Residue replacements in a minibinder against a pyridoxamine 5'-phosphate oxidase family protein

The target is a pyridoxamine 5'-phosphate oxidase family protein from a Clostridiales bacterium. Its site spans strands and neighboring helices and loops, with hydrophobic side chains set among polar and charged ones.

Target sequence: MSKIMKPDELRRHIKNFLSGNRFGSLGTCMNNMPRSSPVQYFLGQDLEIYILSAGGTKFQYIQHNPNVCLLVNTEYTNYTRIEGVQVFGRAVTSEEEPRLLHEAMEFCPDCHTIESLKDTIKVIKIIPEEIIYLNSRETGDRTKQVLTKEHITRQKTQFDRELVFQ

Starting binder, 84 residues: MSLFEALEENFDEEGAEIYKELVKYLRENAPDVAKAMFGDDDDDDLDDAERKRKLRLLIMLLFIFMDDFDELKLKVIRKLKKLQ

Computed backbone of the complex, before any changes:
């Protein structure tokens, strides 16, 4: 491996990638039957993820099994170069926690344009537990780097924040 | 740049077809929303910022209201990812 990022640096790369892409494939599972759904998402605090939806089967799947995986990746245009993130976590929906709609709208881009529809909109919130990052686009290095749960939500001390150099 | 910004900067014939499909879908499946967006305003004279805002809104509504395997969702995702 030519370079392994420290957790704070890895977290920043993951956040930048997720913020720039906005679209992914959501994996859910119920009774040992997996399902993959195309979704649009946006970030909240601590790399938490919100998905707005009027409903659908993914809500039933999450109600039975909250374990989910969100895959976000670039179009594969070079066989040896890709960038992607797998977010493993647990999902909760506004069907169980109605406050999630208000919470999501505070982070939603362009939320004013859908205010009149909020009674028909539901939310999926993903609380990440492990995030796998791969970026081979600069060096061709395919080593996966893992951000563990303890580093997803933890804020660095002032000393640690100022020392990230490469 | 964000995927939305990339789509708007690279708006081409395929992008124009997607825009028309989004408008038609909204008019057929959410007429009250379509009236709020198109029925009161002259969409033909929108400036670039307003056109980009409307495109972003249409894509957001697509993902909120359409089925997971909707052909239009897949077209939008494919187009956006090619711009990366």
């Amino acid at each position: 491996m030519s370079k392994i990022m420290k957790p704070d640096e890895l977290r920043r790369h993951i956040k930048n990638f997720l913020s720039g892409n906005r679209f992914g494939s959501l994996g859910t599972c119920m009774n040992n039957m997996p399902r993959s759904s195309p979704v649009q998402y946006f970030l909240g605090q601590d790399l938490e993820i919100y998905i707005l939806s009027a409903g659908g089967t993914k809500f039933q799947y999450i109600q039975h099994n909250p374990n989910v995986c969100l895959l976000v990746n670039t179009e594969y245009t070079n066989y040896t170069r890709i960038e992607g993130v797998q977010v493993f976590g647990r999902a909760v929906t506004s069907e169980e926690e109605p406050r999630l709609l208000h919470e999501a709208m505070e982070f939603c881009p362009d939320c004013h344009t859908i205010e009149s529809l909020k009674d028909t909109i539901k939310v999926i919130k993903i609380i990440p537990e492990e995030i796998i990052y791969l970026n081979s686009r600069e060096t061709g290095d395919r080593t996966k780097q893992v951000l563990t749960k303890e580093h997803i939500t933890r804020q660095k001390t002032q000393f640690d924040r100022e020392l990230v150099f490469q | 740049m964000s995927l939305f910004e990339a789509l708007e900067e690279n708006f081409d014939e395929e992008g124009a077809e997607i825009y028309k499909e989004l408008v038609k879908y909204l008019r057929e499946n959410a007429p009250d929303v379509a009236k709020a967006m198109f029925g009161d305003d002259d969409d033909d004279d929108l400036d670039d910022a307003e056109r980009k805002r409307k495109l972003r809104l249409l894509i957001m509504l697509l993902f909120i209201f359409m089925d997971d395997f909707d052909e239009l969702k897949l077209k939008v995702i494919r187009k956006l990812k090619k711009l990366q």

All structures and outcomes described here are computed predictions, and none has been measured.

At the start, target F23 contacts binder L3, F4, I59, F63, I77 and L80, drawn from helices 1, 4 and 5. Binder helix 4 also sets I64 against target L52, S53 and I121, and F65 against target A54 and L117. Salt bridges join binder R56 to target D110, and binder D68 to target R35 and K58. Each trial modifies the current lead, initially this design, and is compared with it.

Trial 1 makes the replacements I77L and L80I in binder helix 5, and computed binding goes down. Both positions still rest against target F23, and binder L77 and D68 gain contact with target P38. Since leucine and isoleucine differ only in branching, side-chain shape may matter here, but the contacts do not explain the decline.

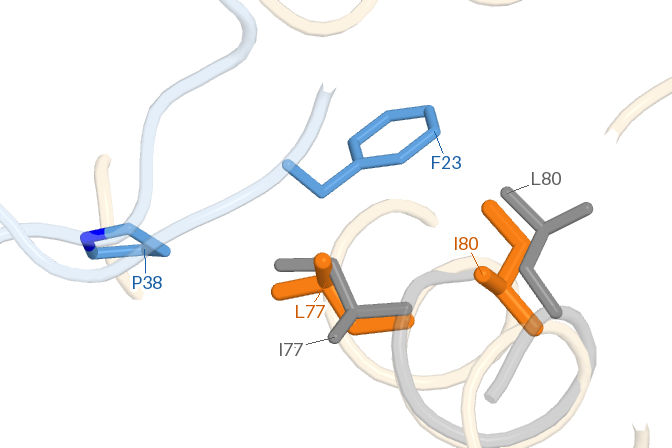
Binder I77L and L80I beside target F23 and P38, with old side chains gray, new ones orange and target residues blue. Throughout, dashed lines are the polar contacts of just the one model drawn; some don't hold up in repeat predictions, and the text doesn't count them.

Trial 2 combines L61K and L80A, with a strongly negative predicted effect. Binder L61 in helix 4 originally grazes target I114 and L117, while L80 lies against target F23. The variant cannot be placed reliably on the target. A charge beside two hydrophobic residues is a plausible cause, although the replacements are not separated.

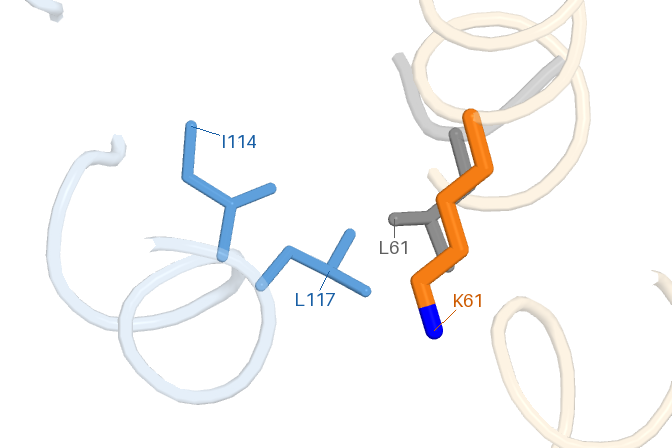
Binder L61K near target I114 and L117.

With L3Q and A36K, the trial 3 variant is predicted to bind more tightly. In helix 1, binder Q3 keeps the backbone hydrogen bond to target G20 and trades leucine's contact with target F23 for hydrogen bonds to N21 and the R22 backbone. In helix 3, where alanine has no lasting contact, binder K36 reaches target S116 and L117 and hydrogen-bonds to the S116 backbone. Either set of new interactions could explain the gain, and both replacements enter the current lead.

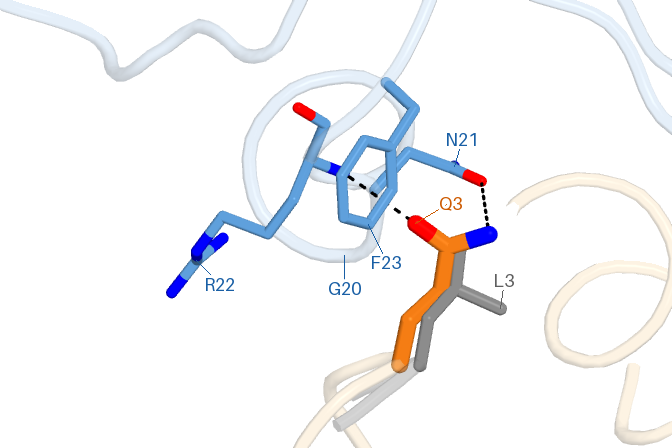
Binder L3Q with target G20, N21, R22 and F23.

Trial 4 introduces M60P and L74Y, and the modelled interaction gets much weaker. In the current lead, binder M60 meets target I114 and binder L74 meets target P38; the variant has no dependable bound arrangement. Proline may disrupt helix 4, and tyrosine may be too bulky for its place on helix 5.

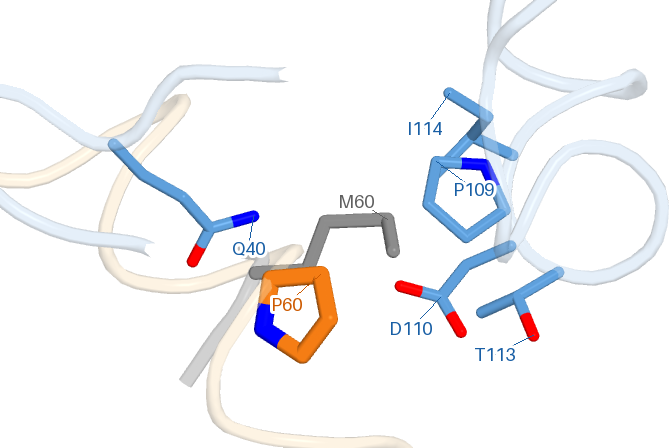
Binder M60P among target Q40, P109, D110, T113 and I114.

Trial 5, F63L with L74E, is far inferior by the score. It removes the binder ring that spans target F23, P38, V39 and Q40, and puts a carboxylate where leucine covers target P38. No reliable complex emerges, possibly because both changes reduce hydrophobic coverage of the same strand surface.

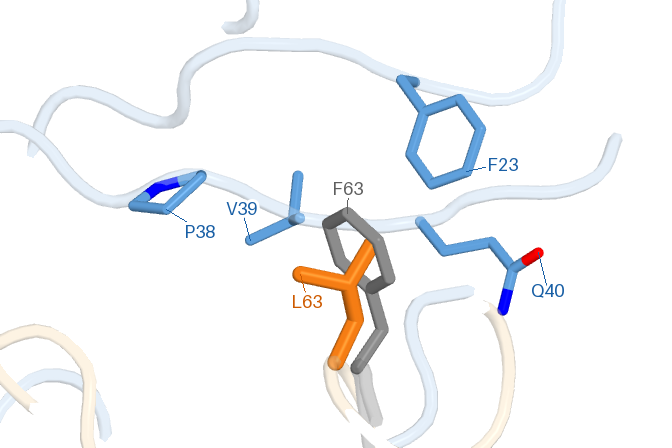
Binder F63L with target F23, P38, V39 and Q40.

In trial 6, F4M and L61E send computed binding sharply down. Binder F4 previously lies against target R22 and F23, and the variant's placement is too uncertain to assign new contacts. As in trial 2, binder position 61 receives a charge near target I114 and L117, which suggests that neither sign suits it.

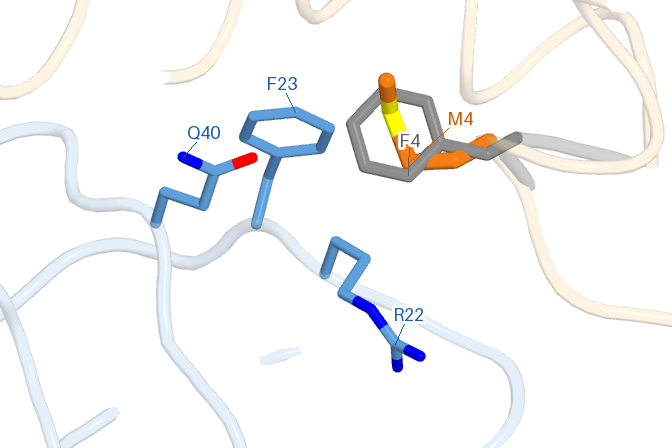
Binder F4M near target R22, F23 and Q40.

Trial 7 pairs I77V with Q84M, and the design is predicted to bind much more weakly. The shorter binder V77 no longer holds contact with target F23. At the binder's C terminus, methionine only brushes target N21, to which glutamine forms a hydrogen bond. Either loss could be responsible, and new contacts from binder D68 to target S37 and P38 do not compensate.

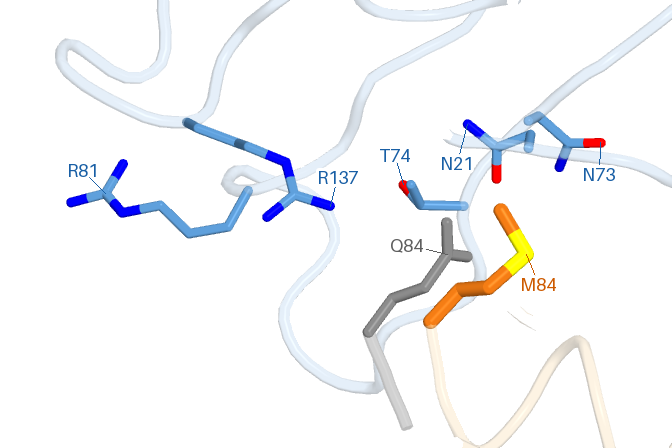
Binder Q84M with target N21, N73, T74, R81 and R137.

For R56W and F63A in trial 8, the predicted effect is strongly negative. Tryptophan cannot reproduce the salt bridge from binder R56 to target D110, and alanine is too small to cover the target strands as binder F63 does. Helix 4 thus gives up two likely anchors at once, and the binder's position on the target becomes uncertain.

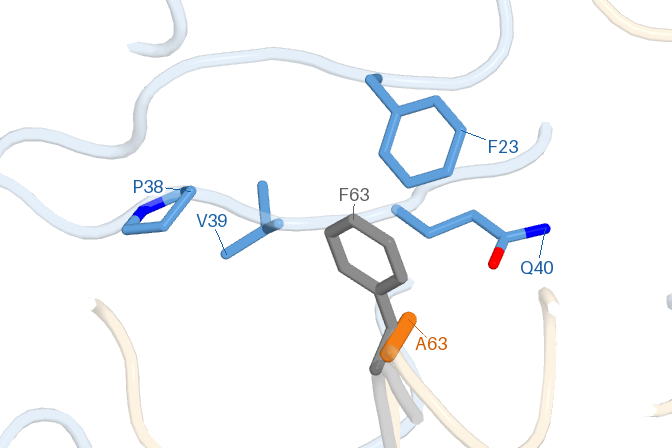
Binder F63A beside target F23, P38, V39 and Q40.

Trial 9 applies Q3L and M37L, and computed binding goes down steeply. Restoring leucine at binder position 3 recovers contact with target F23 but forfeits the hydrogen bonds to G20, N21 and R22. In helix 3, binder M37 rests on target L117, whereas L37 only skims T113. Binder K36 also loses target L117, and binder I77 loses target F23, so the cost may be spread across the interface.

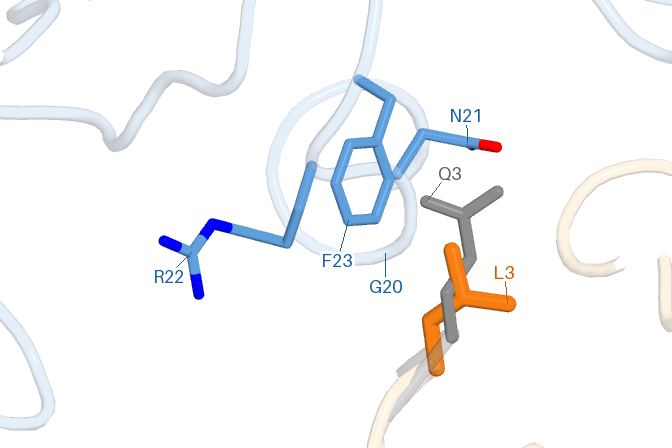
Binder Q3L alongside target G20, N21, R22 and F23.

Trial 10 tests M37F and L80A, leaving the modelled interaction essentially unchanged. Binder F37 keeps methionine's contact with target L117, and A80 still touches target F23. That target residue gains packing from binder V76 and a hydrogen bond from Q3 to its backbone, but loses binder F4. The pair appears tolerated and is not carried forward.

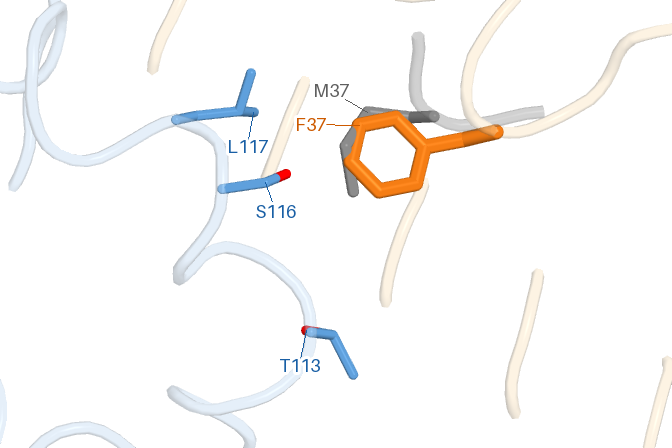
Binder M37F near target T113, S116 and L117.

Trial 11 joins L80A to K82R and is superior by the score. Target F23 again contacts binder A80 and gains the interactions with V76 and Q3, this time without losing F4. Binder position 82 has no persistent target contact as either lysine or arginine. A smaller residue at 80 may let its neighbors settle around the target ring, though an indirect contribution from R82 remains possible. Both replacements join the current lead. The tolerance of alanine also points to L61K as the likelier problem in trial 2.

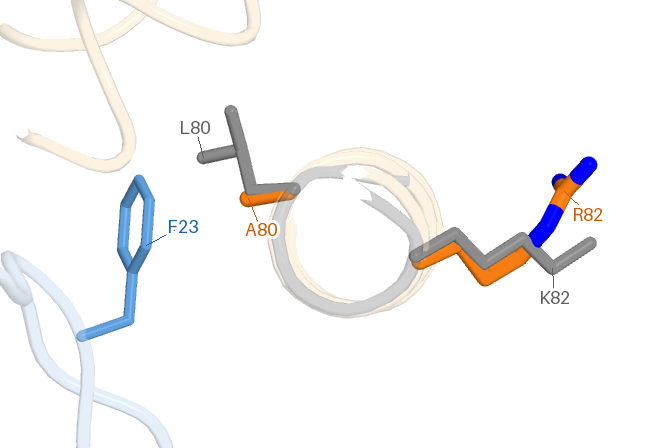
Binder L80A and K82R with target F23.

In trial 12, which makes L57N and F63Y, the modelled interaction gets far weaker. Binder L57 in helix 4 lightly touches target T113 and I114, while N57 hydrogen-bonds to T113. Binder Y63 retains phenylalanine's partners and adds target P38. However, binder Q3 loses its hydrogen bonds to target N21 and R22. The added polar groups may be costly to bury or may shift the binder, outweighing the new contacts.

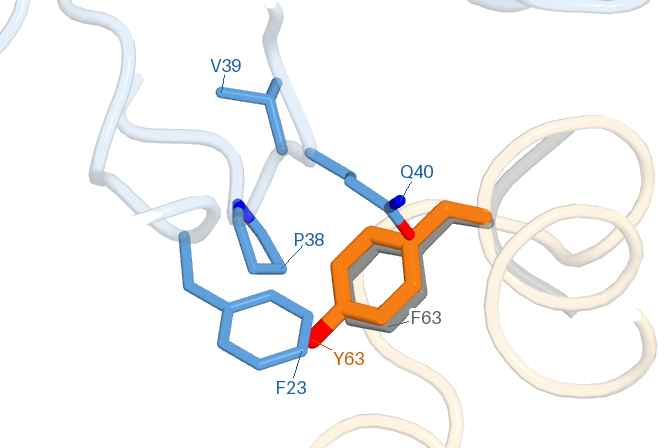
Binder F63Y among target F23, P38, V39 and Q40.

The trial 13 design, carrying Q3F and K36A, is predicted to bind much more weakly. Binder F3 touches target F23 but keeps only the backbone hydrogen bond to G20, and binder A36 no longer reaches target S116 or L117. Binder Q84 also loses its bond to target N21. Together with trials 3 and 9, this suggests that the polar contacts at binder positions 3 and 36 are valuable, without showing which matters more.

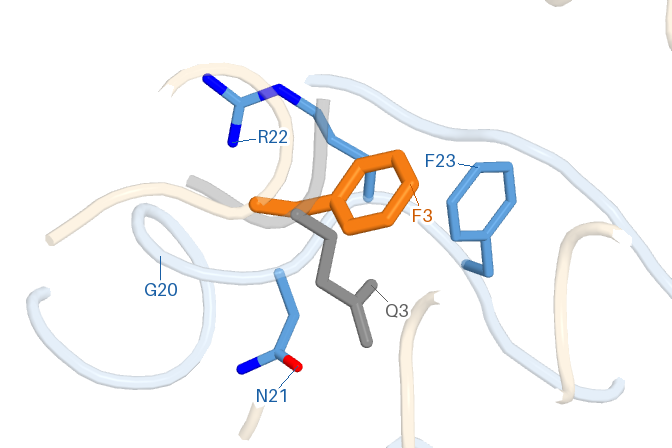
Binder Q3F with target G20, N21, R22 and F23.

Trial 14 brings K36N and D68Q, with a large negative predicted effect. Binder N36, shorter than lysine, retains only a glancing contact with target S116. In the loop after helix 4, neutral Q68 loses aspartate's contact with target S37 and its salt bridge to K58. Binder D67 picks up a salt bridge to target R35, apparently too little to offset the lost reach and charge.

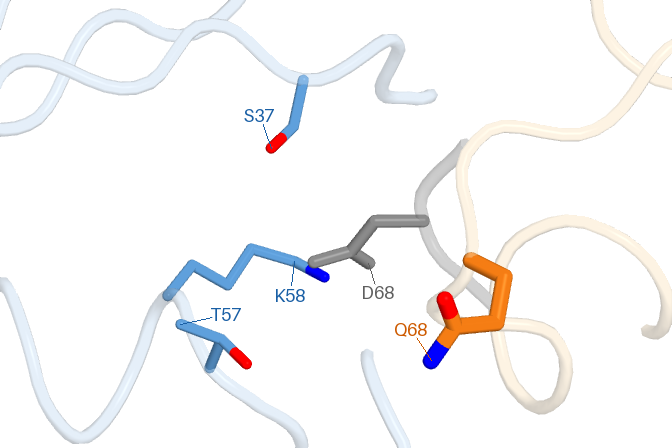
Binder D68Q near target S37, T57 and K58.

L61V and I64E make trial 15 far inferior by the score. Binder I64 normally nestles against target L52, S53 and I121, with a backbone hydrogen bond to A54. The variant yields no trustworthy binding geometry. Burying glutamate in that largely nonpolar spot is probably more disruptive than shortening the peripheral binder L61.

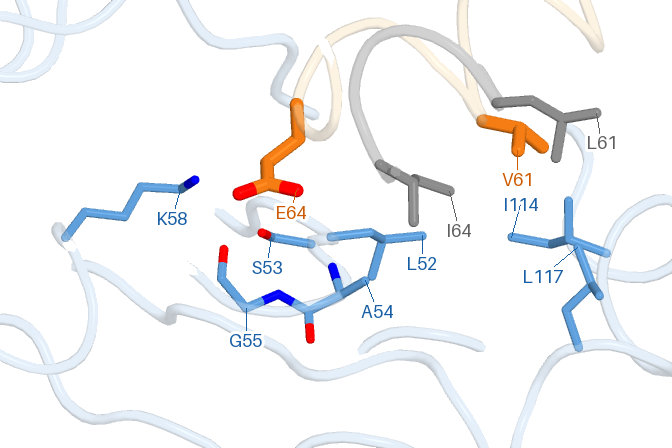
Binder I64E and L61V, overlaid on the earlier design's pose, with target L52, S53, A54, I114 and L117.

Trial 16 combines R56Q and F65Y, and computed binding goes down markedly. Binder Y65 keeps phenylalanine's contacts with target A54 and L117 and adds a hydrogen bond to T120. Binder Q56, however, loses the salt bridge to target D110, and binder Q3 loses its hydrogen bonds to the target backbone at G20, R22 and F23. These losses plausibly outweigh the new bond.

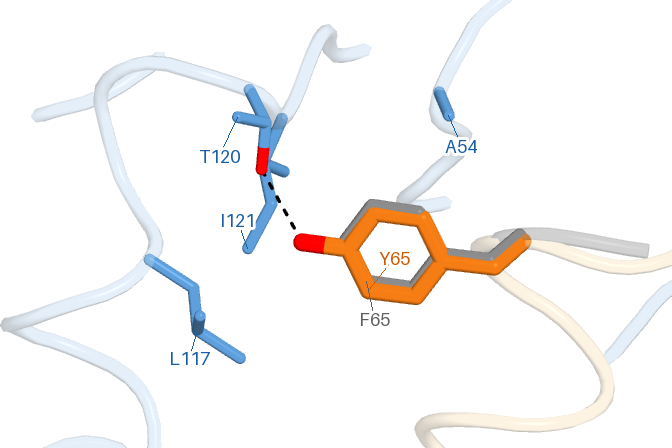
Binder F65Y with target A54, L117, T120 and I121.

Trial 17 couples F4M with F65Y, and the predicted effect is positive. Binder Y65 again hydrogen-bonds to target T120 and now also packs against it, while keeping A54 and L117. Binder M4 makes only light contact with target R22, F23 and Q40, where phenylalanine sits closely, but binder L7 now meets F23. Both replacements enter the current lead. Neither is isolated, yet their joint success suggests that L61E and R56Q are the main liabilities in trials 6 and 16.

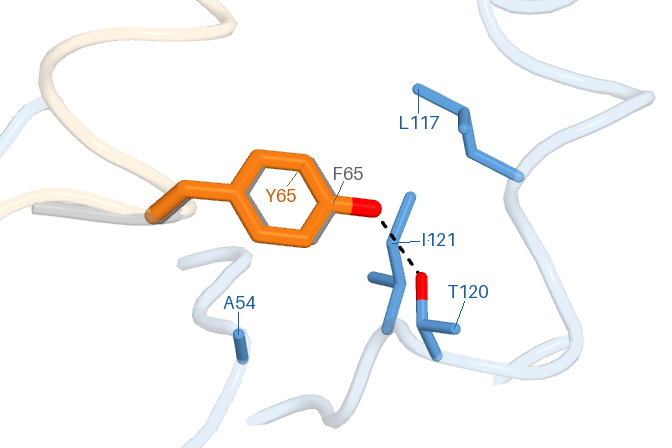
Binder F65Y beside target A54, L117, T120 and I121.

With L46D and M60T in trial 18, the modelled interaction gets weaker. Binder position 46 lies in a loop and has no lasting target contact in either form. Binder T60 exchanges methionine's packing against target I114 for a hydrogen bond to Q40, and binder Q3 loses its bond to the target F23 backbone. The new polar contact may be a poor substitute for hydrophobic coverage, although the loop change could also contribute.

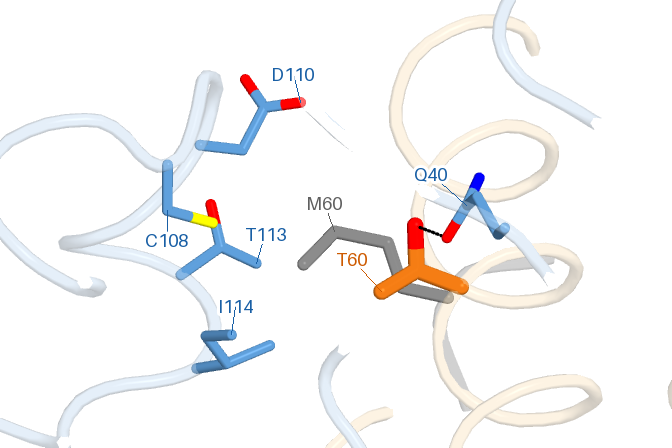
Binder M60T among target Q40, C108, D110, T113 and I114.

The best design overall comes from trial 17. It carries L3Q, F4M, A36K, F65Y, L80A and K82R, has a confidently modelled interface, and is predicted to bind far more tightly than the starting binder.

Final sequence: MSQMEALEENFDEEGAEIYKELVKYLRENAPDVAKKMFGDDDDDDLDDAERKRKLRLLIMLLFIYMDDFDELKLKVIRKAKRLQ

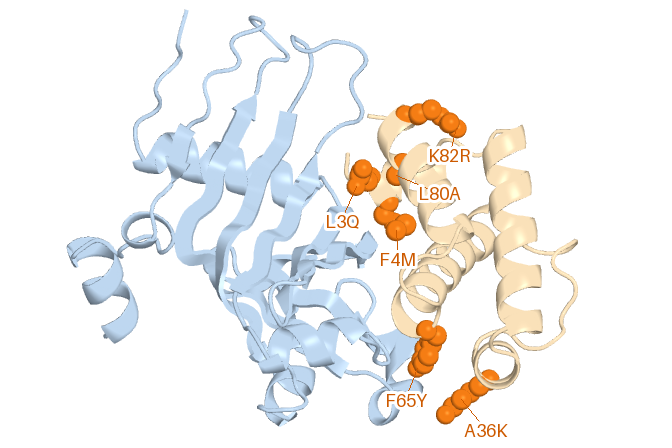
The whole final complex, with the target pale blue, the binder pale orange and side chains that differ from the start as orange spheres.

For this target, the predictions favor a hydrophobic center on binder helix 4: M60 against target I114, F63 across target F23, V39 and Q40, and I64 beside target L52 and I121. Tyrosine suits binder position 65, where it can both pack and hydrogen-bond to target T120. Binder L7, I59, V76 and I77 surround target F23 with nonpolar side chains, and alanine suffices at position 80. Around this center, the favored binder has glutamine at 3 and 84 for target N21 and the nearby backbone, lysine at 36 to reach target S116, arginine at 56 opposite target D110, and aspartate at 68 facing target R35 and K58.

Because the replacements come in pairs, the cautions about single positions are inferences. The predictions disfavor charges at binder positions 61, 64 and 74, proline within helix 4, smaller or more polar residues at 60 and 63, a shorter side chain at 77, and replacements that remove the surrounding hydrogen bonds and salt bridges.